Q: What is the target?

A: It is a methyltransferase domain-containing protein from a Planctomycetaceae bacterium, possibly just one domain of it. Its site combines helices and loops, with aromatic and aliphatic side chains alongside several aspartates. All structures and binding effects here are computed, not measured, however plausible they seem.

Q: The target sequence is: MPPQIPELLPDIPGGWTEQEFAVGADTYNLIVPADPDAFLDDATVAQRNAENDYMPYWAFMWPSAPMAAATLRFAPWKAGSRVLEVGCGLGLVGLAGLKRGDQVVFSDYDELPLNLVRETAIRNGLGEPETLLLDWRIPQDLTFDAIVGCEVTYDAALHSILLEMLKSTLSPNGVCWLSDPGRMQAPNFLKAARDFGFRVTILDQNGSPLAEPTVQQFQIFELRHPQQSA

The starting minibinder is: MTKYEKHLDRVLELAEEFKELFAEALEEFRRIALEGARRGGPDIEKAVSHLRKVVVRVMMNSPKYGDEFAEKSKEIMRELNKVEKELRQ

Modelled complex:
């Protein structure tokens, strides 16, 4: 029996379309904005930008997303785990989690990407996933054993806000994977993460540890709480 | 100077620090903005729209530029919004 389709995707500038993305040997069909650039000219977006530097980056496929999705086959959490995706955007990474068998909770600052990922998951036969409207500044009384984020560290102004949210949201034995394309600010983020008390390992696309952050190459920041003393 | 011309000038000033990154886009923006100031709002709106797209694509696709560009891109976007607001008044 086909899954029930949610009643509405809201109208957006430029409309919706479907697009295929390669993830390793697999292909994922996503619903995406047909013209994400149209958001950049939208008056409502401009007003939000004037108020708080809002940008509709959720509407775009980030270059690291296909590789980040592919690396979930190496994830250090068991398939079937409850996983929070922060900044889910178009949902490619979380969809790979669903296909892996995880119980993915998709979260984003914007409501539109949450409506989008529910519809995308249903259309891929993955059921209707749990979603969470999440402003990292607003404390949540929730914890997760696994947290993933793809290209959520590009803005240094948000680093401490993200890390504070992760500190309260990651369970004591949990693991967080943050994918990064080798941005120049990576060393600053890693220092901030360690200053917040996280143990940080840097992994390449094959899950192998790196001694230093990459430059212009895919990497994963693996964050964990400190080991308790024996 | 018209209301939006000072914001156009501010965009050019902010982007000049990264002119190697923006070289072609800044040249095109400057040309279109000068023609738009003579012919009116539609050409300026096209220039604003184009530079927004370039800023977003650079932010997403050029990881070698770090925190200074991220902060400047926010300022550029705010100035572009001011240009557009003034055009519609």

How do they meet?

A: The binder's third helix lies against target Leu40, Tyr57, Phe60 and Trp62, and the following loop meets target Arg183 and Met184. Basic residues on its third and fourth helices pair with target aspartates.

Q: What does Ser49Arg do to the binder?

A: Predicted binding is about unchanged. Arginine rests against target Asp41 instead of hydrogen-bonding to it, and binder Arg52 loses its salt bridge there. The starting design remains the current lead.

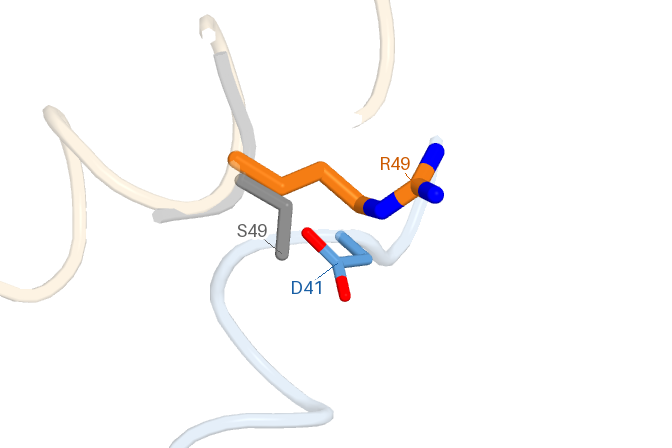
Ser49Arg beside target Asp41, with the old side chain gray, the new one orange and target residues blue. Dashes in these pictures mark polar contacts in a single prediction; some don't hold up in repeat predictions, and the text doesn't count them.

Q: And Lys74Asn?

A: This candidate is a poorer predicted binder. Lysine lies against target Asp53 and forms a salt bridge with Asp155. Short, neutral asparagine only grazes Asp155, so reach and charge probably matter.

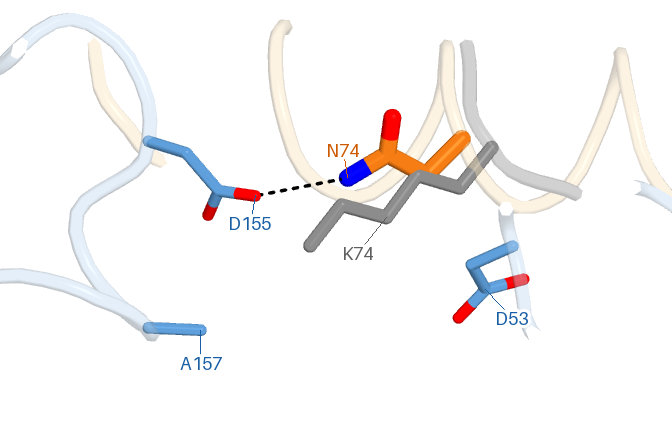
Lys74Asn with target Asp53, Asp155 and Ala157.

Q: What about Val56Ile + Met60Arg + Lys64Glu + Asn81His?

A: Predicted binding stays about level, so none is kept. Ile56 adds contact with target Met55, and Arg60 with target Tyr57, while His81 loses a hydrogen bond to target Asn49. Gains and losses may cancel.

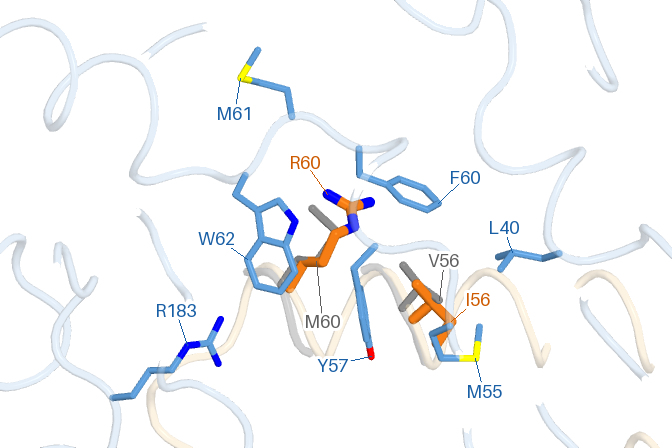
Met60Arg and Val56Ile with target Leu40, Met55, Tyr57, Phe60 and Trp62.

Q: How does Arg78Lys fare?

A: It is a comparable predicted binder, and the lead stands. Lysine preserves the salt bridge to target Asp53, suggesting either positive side chain serves.

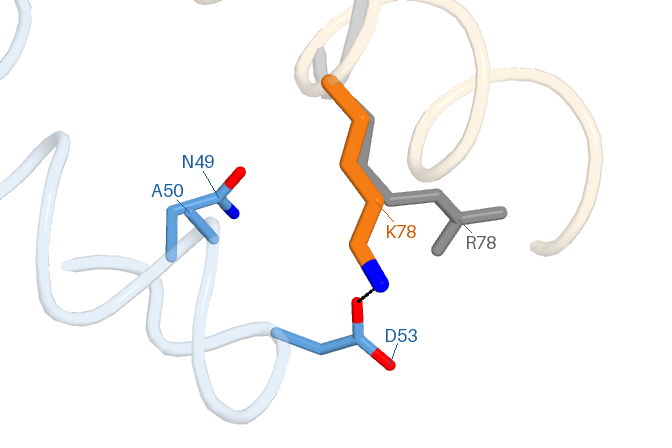
Arg78Lys with target Asn49, Ala50 and Asp53.

Q: And Arg78Met?

A: That gives a poorer predicted binder. Uncharged methionine makes no lasting target contact. Binder Lys74 picks up a salt bridge to target Asp53, but apparently cannot compensate.

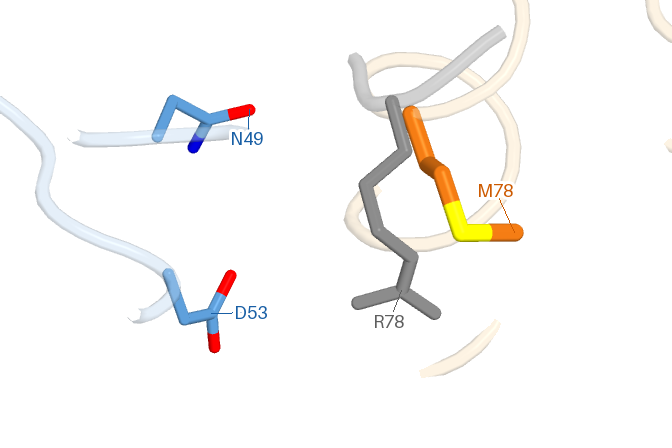
Arg78Met with target Asn49 and Asp53.

Q: What comes of Asn81Tyr?

A: It yields a better predicted binder, now the current lead. Asparagine touches target Ala46 and hydrogen-bonds to Asn49. Tyrosine sits against both and reaches target Leu40, hydrogen-bonding to its backbone. A long ring with a polar tip seems to suit this spot.

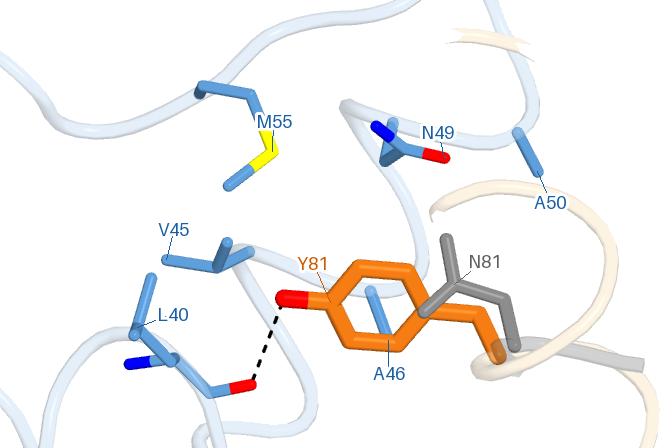
Asn81Tyr with target Leu40, Ala46, Asn49 and their neighbors.

Q: What happens with Lys53Leu + Asn61Lys?

A: The pair makes a far poorer predicted binder. Leu53 still touches target Asp37, and position 61 still just brushes target Pro63, so the contacts do not explain the drop.

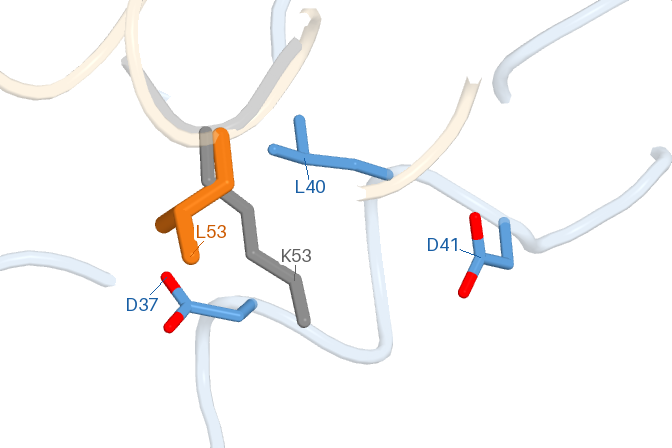
Lys53Leu with target Asp37, Leu40 and Asp41.

Q: And Met60Glu + Tyr65Arg + Met77Arg + Tyr81His?

A: This is a much poorer predicted binder, with no reliable placement on the target. In the lead, Met60 meets target Phe60 and Trp62, and Met77 meets target Met55. Charges may be costly on those nonpolar surfaces, but no single mutation can be blamed.

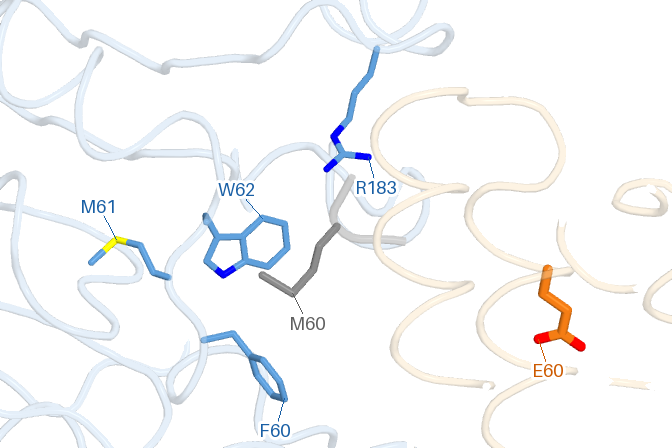
Met60Glu, overlaid on the lead's pose, with target Phe60, Met61, Trp62 and Arg183.

Q: How about Pro63Lys + Lys64Ala?

A: The candidate is a poorer predicted binder. Position 63 gains contact with target Pro181 but loses its backbone hydrogen bond to target Met184, while position 64 remains marginal. Proline's rigidity may help shape the loop, though its effect is not isolated.

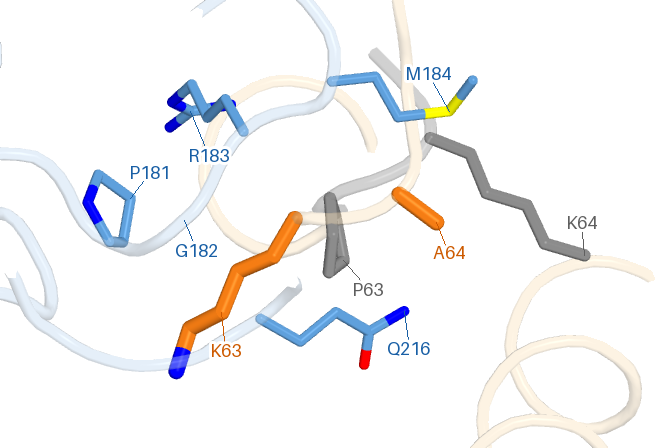
Pro63Lys and Lys64Ala with target Pro181, Arg183, Met184 and Gln216.

Q: What does Arg57Ile do?

A: It makes a poorer predicted binder. Arginine forms a salt bridge with target Asp37 and leans on target Phe60. Isoleucine keeps neither contact, presumably lacking the charge and length.

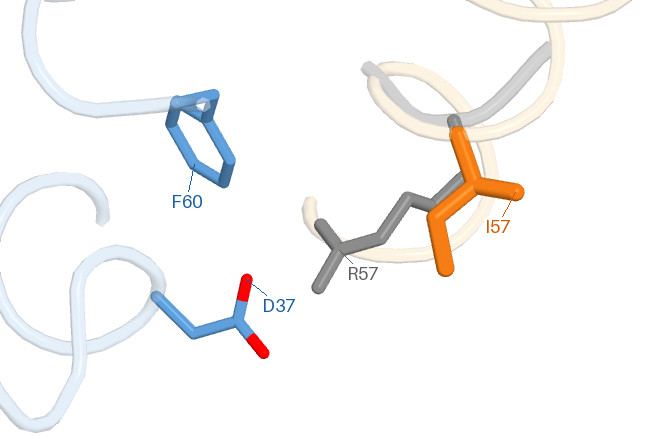
Arg57Ile with target Asp37 and Phe60.

Q: And Tyr81His alone?

A: The result is a poorer predicted binder. Histidine touches target Ala46 and Ala50 but gives up Asn49 and Leu40, including the backbone hydrogen bond. A ring alone seems insufficient without tyrosine's reach.

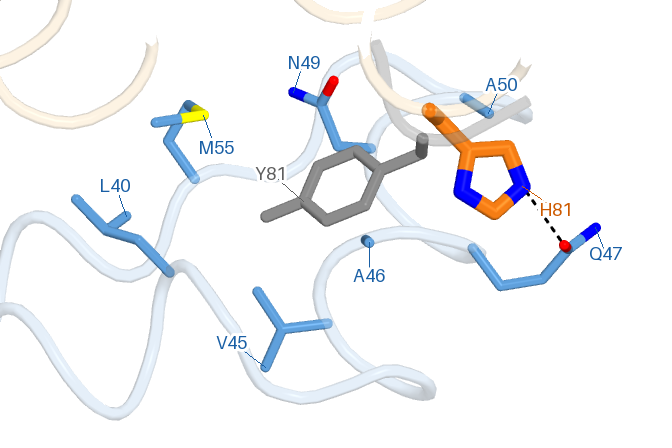
Tyr81His with target Leu40, Ala46, Asn49 and Ala50.

Q: What about Met60Ile + Asn61Tyr?

A: Together they make a better predicted binder and join Tyr81 in the lead. Ile60 keeps methionine's contacts and adds target Tyr57. Tyr61 settles on target Pro63, which asparagine only skims, and hydrogen-bonds to the backbone of target Met61. Binder Ser62 and Tyr65 also gain hydrogen bonds to target Arg183. Closer packing plausibly helps, but either mutation could be responsible.

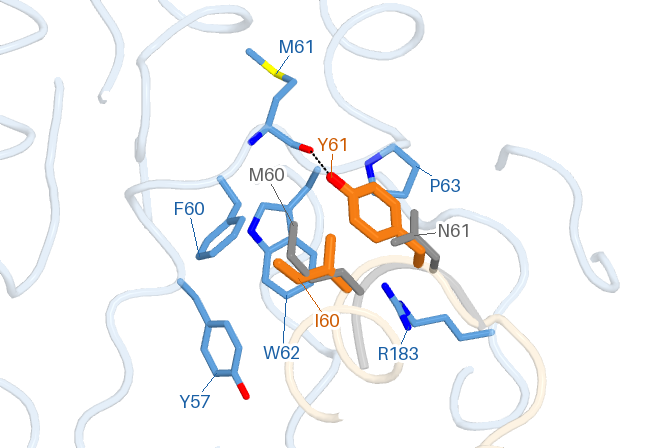
Met60Ile and Asn61Tyr with target Tyr57, Phe60, Met61, Trp62, Pro63 and Arg183.

Q: How does Ile60Phe + Ser62Asp + Lys64Asp + Arg78Ile fare?

A: It is a far poorer predicted binder, with no trustworthy pose. Losing Arg78's charge near target Asp53 is one suspect, and crowding from phenylalanine another, but the four effects cannot be separated.

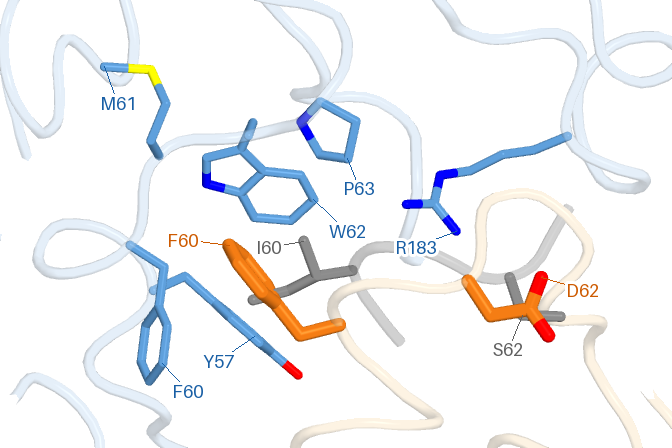
Ile60Phe and Ser62Asp with target Tyr57, Phe60, Trp62 and Arg183.

Q: And Lys3Arg + Ile60Arg + Lys64Glu + Tyr81His?

A: These give a much poorer predicted binder. Arg60 loses target Tyr57 and Arg183, and His81 touches only target Ala50. New hydrogen bonds, from Arg60 to target Met61 and Glu64 to target Gln216, apparently fall short. Position 3 stays off the interface. Tyr81His is unfavorable alone, so it likely contributes.

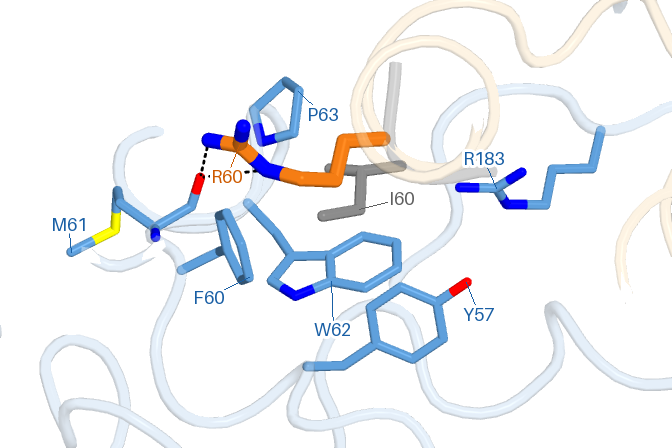
Ile60Arg with target Tyr57, Phe60, Met61, Trp62 and Arg183.

Q: What does Met77Phe do?

A: It produces a far poorer predicted binder. The ring adds target Leu40 and Asn49 to the existing Met55 contact, but binder Val56 loses target Tyr57, and binder Ser62 and Tyr65 lose their hydrogen bonds to target Arg183. In this setting, the bulk may shift the binder.

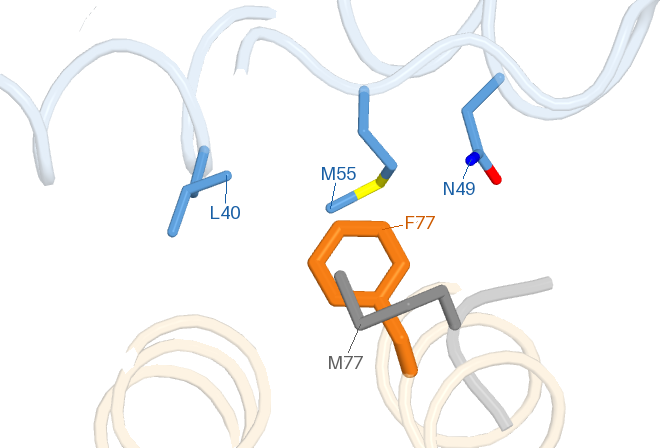
Met77Phe with target Leu40, Asn49 and Met55.

Q: And Val55Ile + Ala70Pro + Met77Phe + Glu79Leu?

A: This is a better predicted binder, and all four enter the lead. Phe77 now touches only target Met55, and the hydrogen bonds to target Arg183 survive. Pro70 rests on target Asp155, whereas alanine barely meets the target, and binder Pro63 regains a backbone hydrogen bond to target Met184. Ile55 and Leu79 make no stable target contact. The accompanying mutations may help accommodate the ring, though which one matters is unclear.

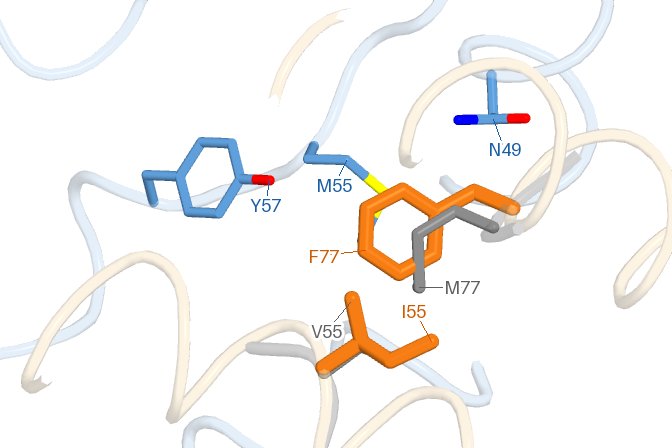
Met77Phe and Val55Ile with target Asn49, Met55 and Tyr57.

Q: What about His50Lys + Tyr65Val?

A: That candidate is a poorer predicted binder. Position 50 has no persistent target contact either way. Valine loses tyrosine's hydrogen bond to target Arg183 and most of its contact with Gln185, and binder Ser62 also lets go of Arg183. Tyr65Val is the likelier cause, though it is not isolated.

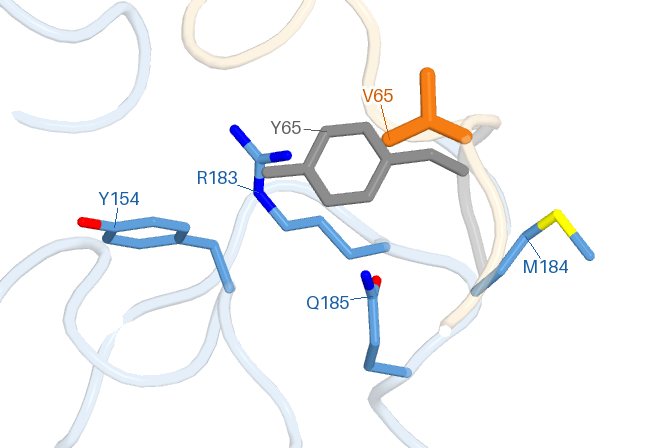
Tyr65Val with target Tyr154, Arg183, Met184 and Gln185.

Q: Which design is best overall?

A: The one carrying Val55Ile + Met60Ile + Asn61Tyr + Ala70Pro + Met77Phe + Glu79Leu + Asn81Tyr. It is a far better predicted binder than the start, with a confidently modelled interface.

Its sequence is: MTKYEKHLDRVLELAEEFKELFAEALEEFRRIALEGARRGGPDIEKAVSHLRKVIVRVMIYSPKYGDEFPEKSKEIFRLLYKVEKELRQ

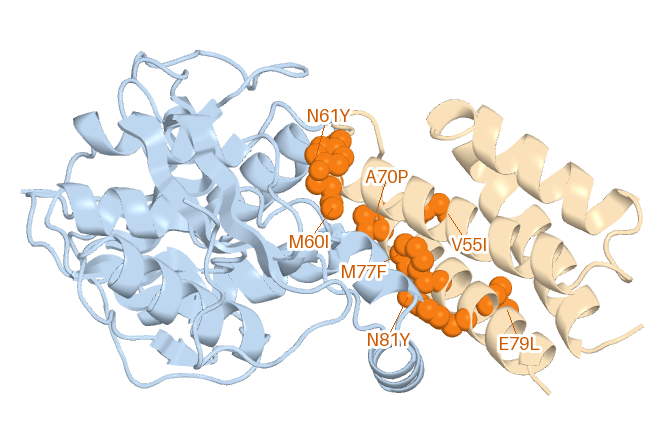
The final complex, with the target pale blue, the binder pale orange and side chains that differ from the start as orange spheres.

Q: What does this target want from a binder?

A: The predictions favor nonpolar side chains, such as Val56, Met59 and Ile60, against the surface formed by target Leu40, Tyr57, Phe60 and Trp62. They favor tyrosine at binder position 81, reaching target Leu40. With less certainty, they also favor tyrosines at 61 and 65, meeting target Pro63 and Arg183 respectively, and proline at binder position 63.

Around these, they favor long, positive side chains: Arg57 for target Asp37, Lys74 for target Asp155, and arginine or lysine at 78 for target Asp53. They disfavor neutralizing those positions, shortening Tyr81 or adding Phe77 on its own, since extra contacts in one place can come with losses elsewhere.